Side-chain review of a minibinder against Streptomyces chorismate mutase

The target was chorismate mutase from Streptomyces, an enzyme that converts chorismate to prephenate in aromatic amino acid biosynthesis.

Target sequence, which may represent a single domain: MSTTAATTATTTRATGTAHGTEPPAGQIDDGRGRIDALDEQIIALVRERMTVSAGIQRARIASGGRRVHLAREMEILARYRDELGRPGTTMAMTLLELSRGRA

The site comprised a helical surface and the loops beside it. The target's helices presented nonpolar Leu70, Met74, Leu77 and Met93 among polar residues such as Glu73, Arg81, Arg86, Thr89 and Arg100. One loop carried Arg66, Arg67 and Val68, and another ran from Gly101 to Ala103.

Starting binder, 78 residues long: SIEIVEEEEKEEILEELRRDFLKLAREYSREMRRAGGRGRRELREELLSIFRFYKRLLVGDYGFDEEEVEEIIREALA

Computed backbone of the complex, before any changes:
Amino acid sequence: MSTTAATTATTTRATGTAHGTEPPAGQIDDGRGRIDALDEQIIALVRERMTVSAGIQRARIASGGRRVHLAREMEILARYRDELGRPGTTMAMTLLELSRGRA
Amino acid sequence: SIEIVEEEEKEEILEELRRDFLKLAREYSREMRRAGGRGRRELREELLSIFRFYKRLLVGDYGFDEEEVEEIIREALA
Repeated sequence: MSTTAATTATTTRATGTAHGTEPPAGQIDDGRGRIDALDEQIIALVRERMTVSAGIQRARIASGGRRVHLAREMEILARYRDELGRPGTTMAMTLLELSRGRA
Repeated sequence: SIEIVEEEEKEEILEELRRDFLKLAREYSREMRRAGGRGRRELREELLSIFRFYKRLLVGDYGFDEEEVEEIIREALA
């Protein structure tokens, strides 16, 4: 059966011995591509967050509600700090500022 | 541009700020007592950054009186 011999050769070439010793440069390039993709996703989520926040603000104003909700914003700061530490607090403050159109 | 906030709402927000800043300062103080010297300084700077953030918001964006907000911050840090 020619398939058996070819299959064995195919399987042998697929053993991946060379793959297990790939140069570090290849891993770095793959990692940078993944970071770039994650950054694109993060930016998109921030923009979506800004859109949702603007909608909430419009609804709040239309209903005659309060324009400033400190307790809610402090809950957001606490969540980011709990998950990401002090840099998370700074990130959350930046996100809140972006939602107000300052950045 | 400064958002218009009614005087009645401003008073409510200032009372909320006083309470929330006091609560936040107590939480950070508890954490600072557990921390070493460098950790304590970092926590204090984080707390101050939060206070400055809200001062900029209320004074700069909503036209609150700066001295009133500063007094609330001083009270929370006492």

The binder met this site mainly through its first and second helices. All structures were computed rather than measured, as was every verdict on whether a mutation helped, hurt or left binding alone. Each candidate was made from, and compared with, the best design up to that point, called the baseline.

1. L57Y left predicted binding about the same. Leu57, in the binder's second helix, rested against the target's Arg100, and tyrosine did likewise. The aromatic ring and its hydroxyl found no additional partner, which suggested that leucine already supplied what this contact needed. The starting design remained the baseline.

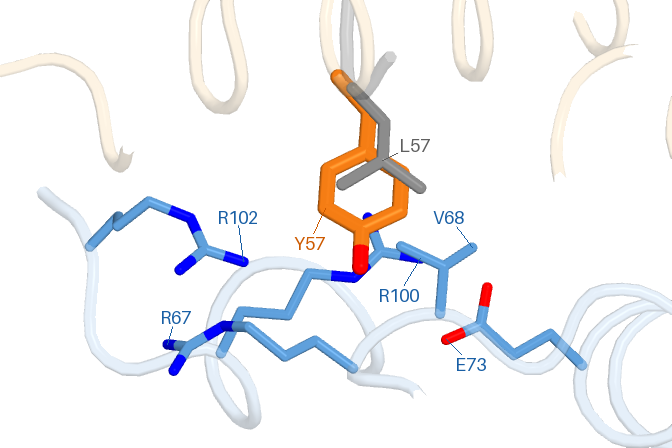
L57Y is shown with the old side chain in gray, the new one in orange, and target residues Arg67, Val68, Glu73, Arg100 and Arg102 in blue. Throughout, dashed lines are the polar contacts of just the one model drawn; a bond that most other predictions lack is treated as absent in the text.

2. E9R and Y54Q together were strongly disfavored by the calculation. In the baseline, Glu9 of the first helix lay against the target's Arg66 and hydrogen-bonded to the backbone of Arg67. Tyr54 of the second helix sat among the target's Leu70, Glu73, Met74 and Leu77, with a hydrogen bond to Glu73. The candidate could not be placed reliably on the target, so its new contacts were unknown. Losing the ring and bringing a positive charge near arginines were both plausible costs, but this pair could not separate them. Neither mutation was kept.

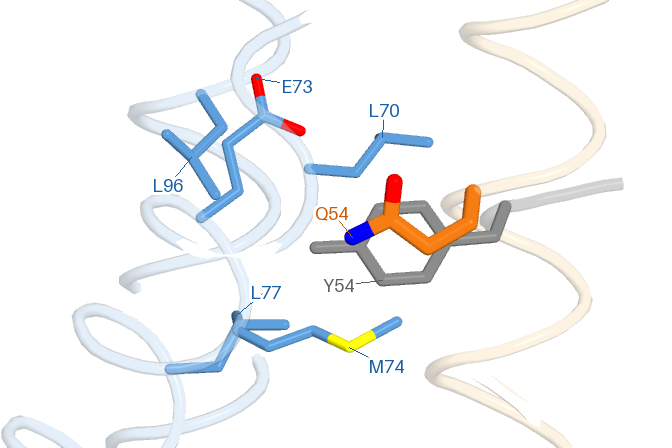
Y54Q is shown with target residues Leu70, Glu73, Met74, Leu77 and Leu96.

3. D61R gave a better predicted binder. Asp61, in the second helix, had formed a salt bridge with the target's Arg102. Arginine gave that up, lying instead along the target's Arg100 and hydrogen-bonding to its backbone. A long side chain able to reach a backbone carbonyl was apparently worth more here than the original charge pair, even on an arginine-rich surface. D61R was carried forward into the baseline.

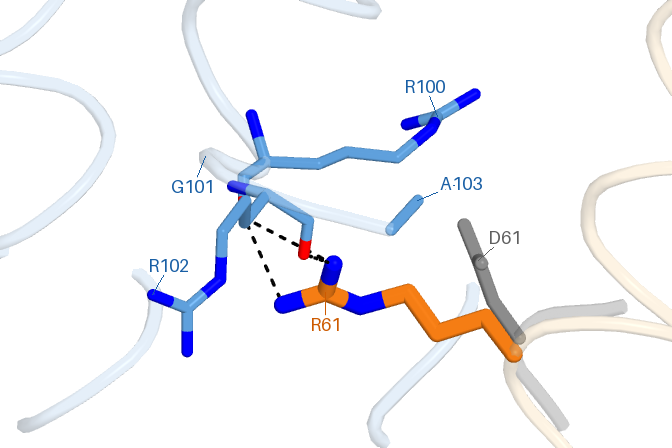
D61R appears beside target residues Arg100, Gly101, Arg102 and Ala103.

4. The calculation was indifferent to E42L. Glu42, in the second helix, had a salt bridge to the target's Arg86, whereas leucine only grazed that residue. The bridge therefore seemed to contribute little, as often happens when water competes for both charges. The baseline kept Glu42.

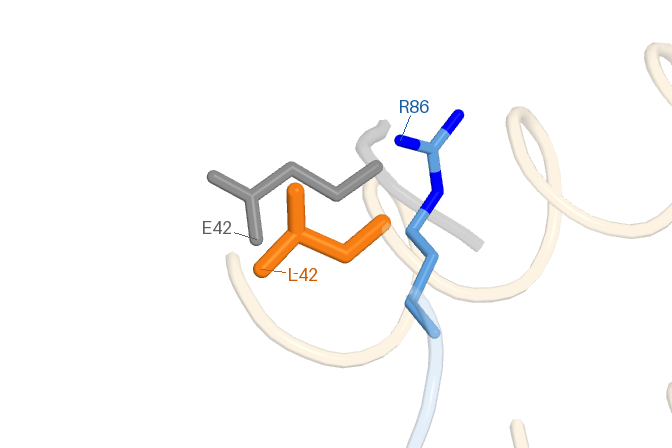
E42L is drawn with the target's Arg86.

5. With E9W, predicted binding was essentially unchanged. The binder's Glu9 had touched the target's Arg66 and hydrogen-bonded to the backbone of Arg67. Tryptophan leaned against Arg67 instead, and the binder's Glu6 gained a salt bridge to the same arginine. The new contacts may have offset the lost ones. The mutation was not adopted, but it showed that position 9 could do without glutamate.

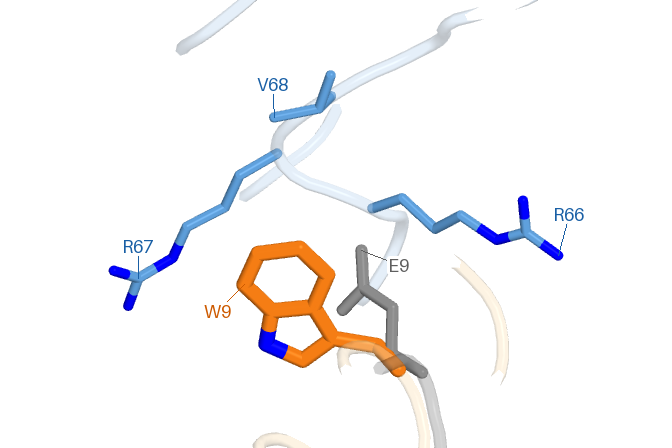
E9W is shown near target residues Arg66, Arg67 and Val68.

6. E16I was predicted to weaken binding. Glu16, in the first helix, had formed a salt bridge with the target's Arg66, and isoleucine offered only a glancing contact with the target's Leu70. That small nonpolar contact seemed a poor substitute for the acid. The contrast with E42L suggested that the salt bridges at this interface differed in value. Glu16 stayed.

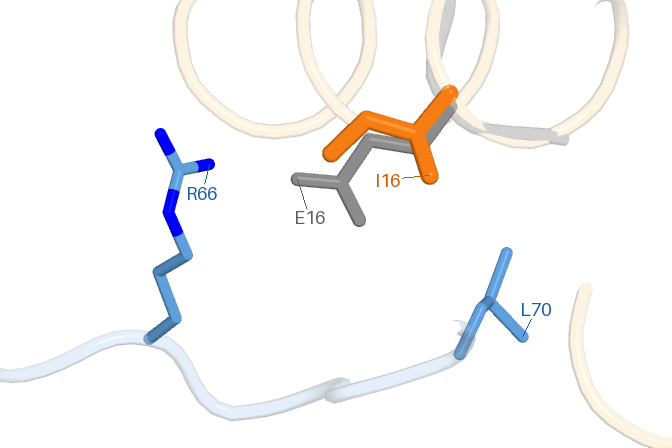
E16I appears with target residues Arg66 and Leu70.

7. S29R was neither favored nor disfavored by the calculation. Position 29 lay in the binder's first helix, and neither serine nor arginine made a lasting contact with the target. A neutral result was consistent with that, and the baseline stood.

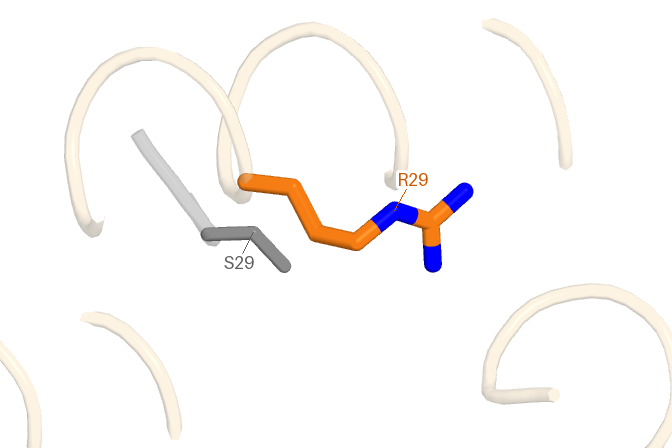
S29R is shown with no target residue close enough to be drawn.

8. Combining I4W with Y54Q produced a poorer predicted binder. Position 4, in a binder loop, kept its backbone hydrogen bond to the target's Arg67 with either side chain. At position 54, glutamine hydrogen-bonded to the target's Arg100 and abandoned tyrosine's contacts with Leu70, Glu73 and Met74, including the hydrogen bond to Glu73. Elsewhere, the binder's Phe53 gained a backbone hydrogen bond to Arg100 and its Leu58 reached Leu70, while its Glu46 and Ile50 lost their packing against the target's Arg81 and Leu77, respectively. Y54Q, shared with candidate 2, was the likelier cause, although it was not tested alone. Both mutations were set aside.

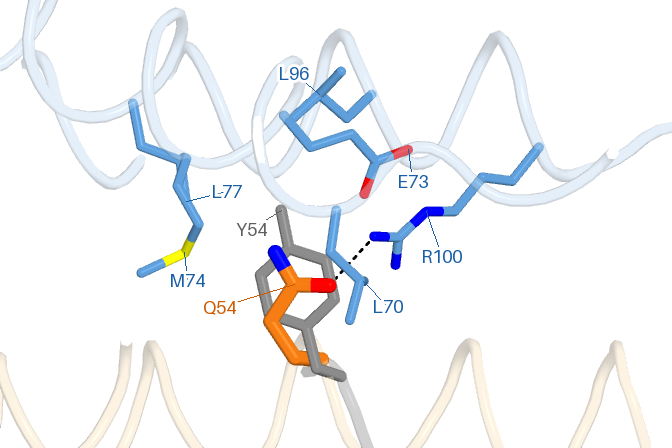
Y54Q is drawn among target residues Leu70, Glu73, Met74, Leu77, Leu96 and Arg100.

9. D20N was favored by the calculation. Asp20, in the first helix, had sat against the target's Met74. Asparagine preserved that contact and also reached the target's Ala71. The two side chains are nearly the same size, so the gain may have come from removing a negative charge beside nonpolar residues, where shielding it from water is costly. D20N joined D61R in the baseline.

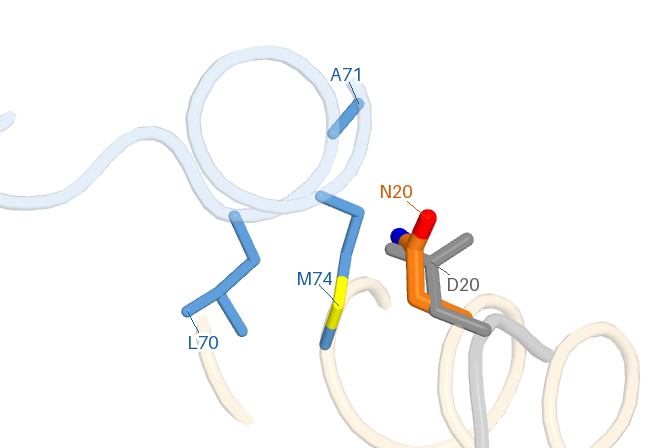
D20N is shown with target residues Leu70, Ala71 and Met74.

10. Y54H was predicted to weaken binding greatly. The binder's Tyr54 had fitted against the target's Leu70, Glu73 and Met74 and hydrogen-bonded to Glu73. Histidine only skimmed those residues and Leu77, and the hydrogen bond disappeared. The binder's Phe53 gained contact with the target's Arg100, while its Asn20 lost contact with Ala71. The smaller, more polar ring apparently could neither fill the space nor reach the acid. Tyrosine was retained.

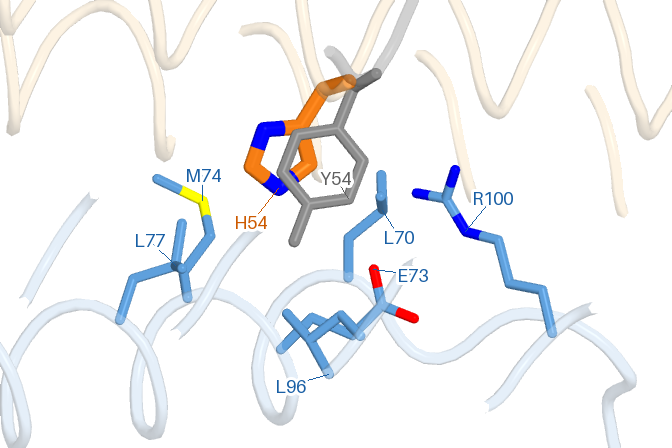
Y54H appears among target residues Leu70, Glu73, Met74, Leu77, Leu96 and Arg100.

11. Y54L made a far poorer predicted binder. Of tyrosine's partners on the target, leucine kept only Met74. The binder's Leu24 also came against Met74, but its Ile50 lost the target's Leu77. Taken with the histidine result, this implied that neither a ring nor nonpolar character was sufficient, and that the position called for tyrosine's combination of length, flat surface and hydroxyl. The baseline did not change.

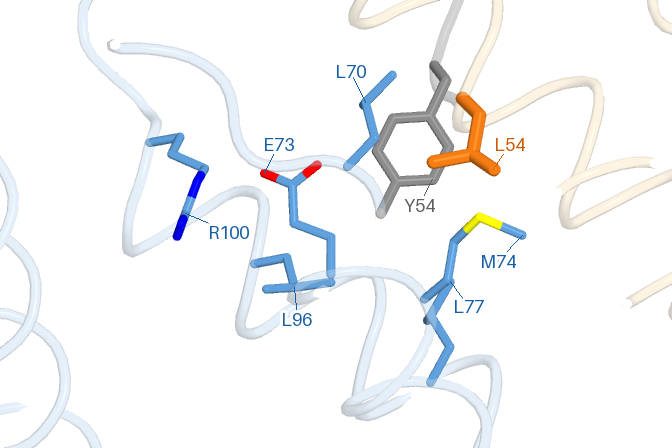
Y54L is shown with target residues Leu70, Glu73, Met74, Leu77, Leu96 and Arg100.

12. E6P had no appreciable effect on predicted binding. Glu6, in the loop ahead of the binder's first helix, had no persistent partner on the target, and proline merely brushed the target's Arg67. The loop seemed to tolerate both the lost charge and proline's restricted backbone without benefiting from either. E6P was not carried forward.

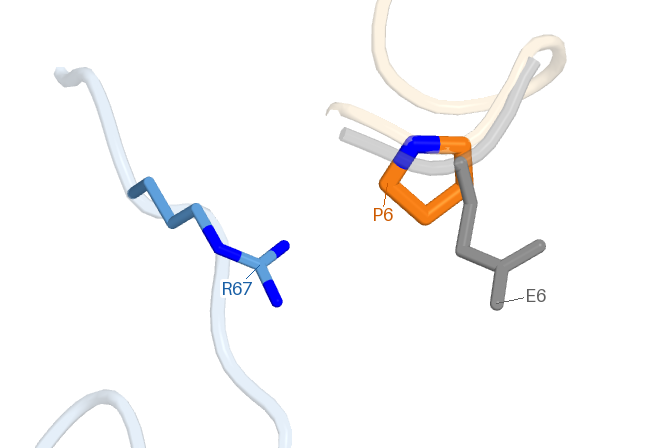
E6P is drawn beside the target's Arg67.

13. N20V paired with E68R was predicted to strengthen binding. The binder's Val20 stayed against the target's Met74 but lacked asparagine's contact with Ala71, and the binder's Phe21 also lost its contact with Met74. Binder position 68, in the third helix, had no stable target contact as either glutamate or arginine. The contacts alone did not explain the gain. Valine may have suited methionine better than a polar amide did, or E68R may have acted indirectly, and neither was isolated. Both entered the baseline.

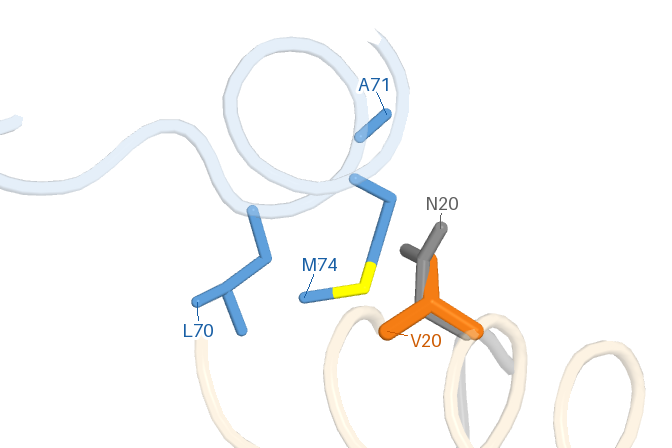
N20V appears with target residues Leu70, Ala71 and Met74.

14. The calculation disfavored I13E. Ile13, in the first helix, had made light contact with the target's Arg66, Val68 and Leu70. Glutamate pressed against Arg66 and Arg67 and formed a salt bridge with the latter, while the binder's Leu57 gained contact with Val68. However, the binder's Glu9 lost its contact with Arg66 and its hydrogen bond to the Arg67 backbone, and its Glu16 lost a hydrogen bond to the Leu70 backbone. The added bridge appeared to come at the expense of more useful neighboring interactions, so Ile13 remained.

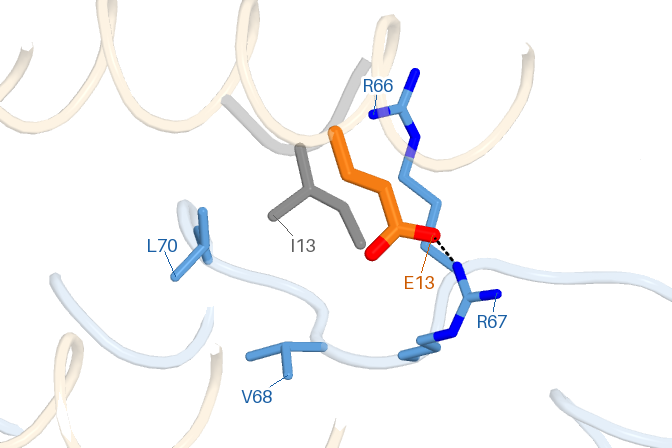
I13E is shown near target residues Arg66, Arg67, Val68 and Leu70.

15. Y62D yielded a poorer predicted binder. Tyr62, in the second helix, had lain against the target's Arg67 and Val68. Aspartate reached neither and made only marginal contact with the target's Arg100. Although an acid might seem a natural match for these arginines, the broad surface of the ring probably mattered more. The baseline kept Tyr62.

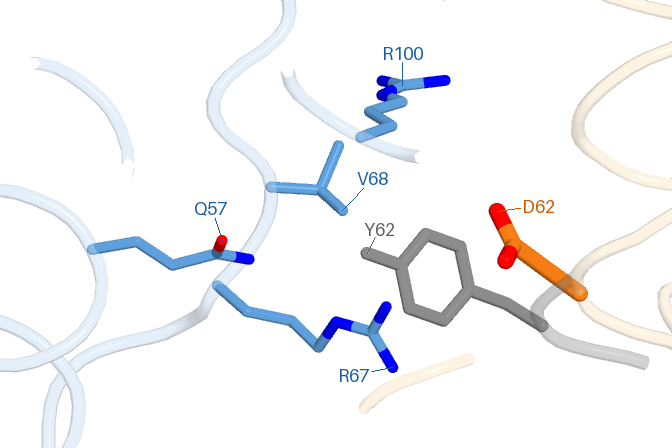
Y62D is drawn with target residues Gln57, Arg67, Val68 and Arg100.

16. V20S with F53A was heavily disfavored by the calculation. Serine replaced the firm contact between the binder's Val20 and the target's Met74 with faint ones to Leu70, Ala71 and Met74. In the second helix, Phe53 had covered the target's Met93 and Glu97, whereas alanine scarcely reached Met93. The binder's Arg61 also stopped lying against the target's Arg100. Both mutations removed nonpolar surface facing a methionine, a plausible cause of the decline, though their shares could not be assigned. Neither was retained.

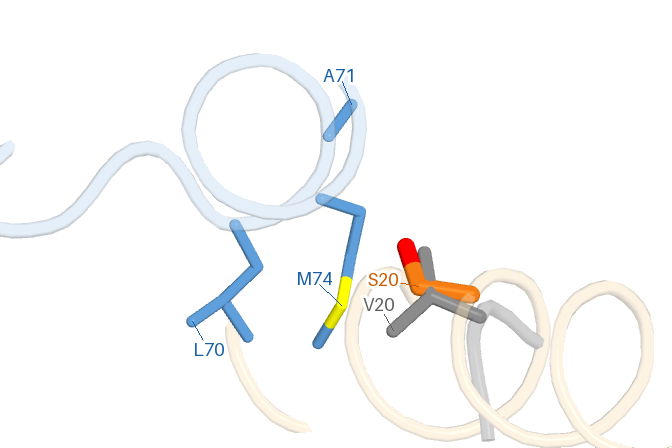
V20S appears beside target residues Leu70, Ala71 and Met74.

17. S29R together with E45R gave a predicted binder comparable to the baseline. Binder position 29 again had no lasting target contact. Glu45, in the second helix, had only just reached the target's Arg86, and arginine lost that contact, while the binder's Glu42 gained a salt bridge to Arg86. As with candidate 4, changes around this arginine seemed to matter little. The baseline was left as it was.

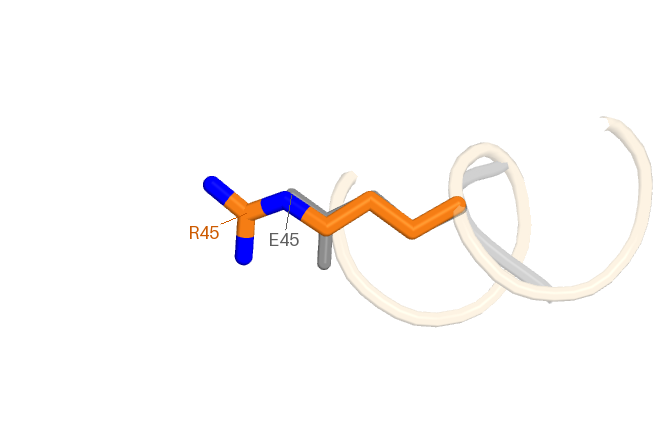
E45R is shown with no target residue near enough to be drawn.

The best design overall was candidate 13, which differed from the start by D20V, D61R and E68R. It was a far better predicted binder than the starting design, and its interface was modelled with confidence.

Final sequence: SIEIVEEEEKEEILEELRRVFLKLAREYSREMRRAGGRGRRELREELLSIFRFYKRLLVGRYGFDEERVEEIIREALA

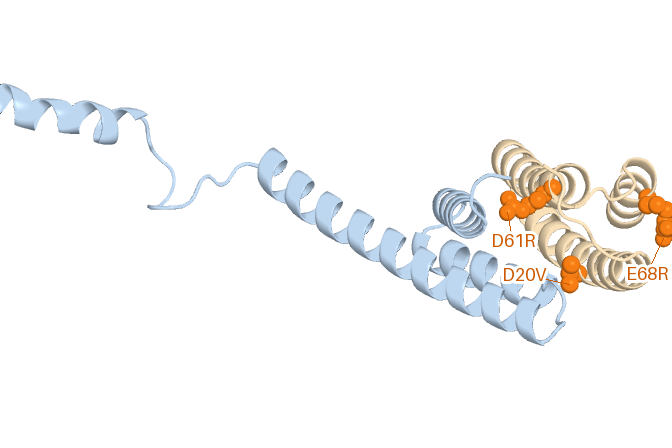
The whole final complex is shown with the target in pale blue, the binder in pale orange, and the side chains that differ from the start as orange spheres.

For this target, the predictions favored an aromatic and nonpolar center on the binder. The clearest preference was Tyr54, set against the target's Leu70 and Met74 and hydrogen-bonded to Glu73; every candidate that replaced it fared worse. Tyr62 was preferred to aspartate against the target's Arg67 and Val68. Binder position 20 did better uncharged beside Met74, while the support for valine there, and for Phe53 against the target's Met93, came only from paired mutations.

Around that center, the calculation favored an acid at binder position 16 facing the target's Arg66, isoleucine over glutamate at 13, and arginine at 61 reaching the target backbone at Arg100 and Gly101. The binder's Tyr28, Glu31 and Glu46 engaged the target's Arg81, its Leu17 met Leu70, and its Ile50 met Leu77, Thr89 and Met93, but these positions were never varied. Binder positions 6, 9, 29, 42, 45 and 57 each accepted a substitution with little predicted effect. The predictions argued against shrinking the interface aromatics, trading Glu16 for a nonpolar residue, or adding acids simply because target arginines lay nearby.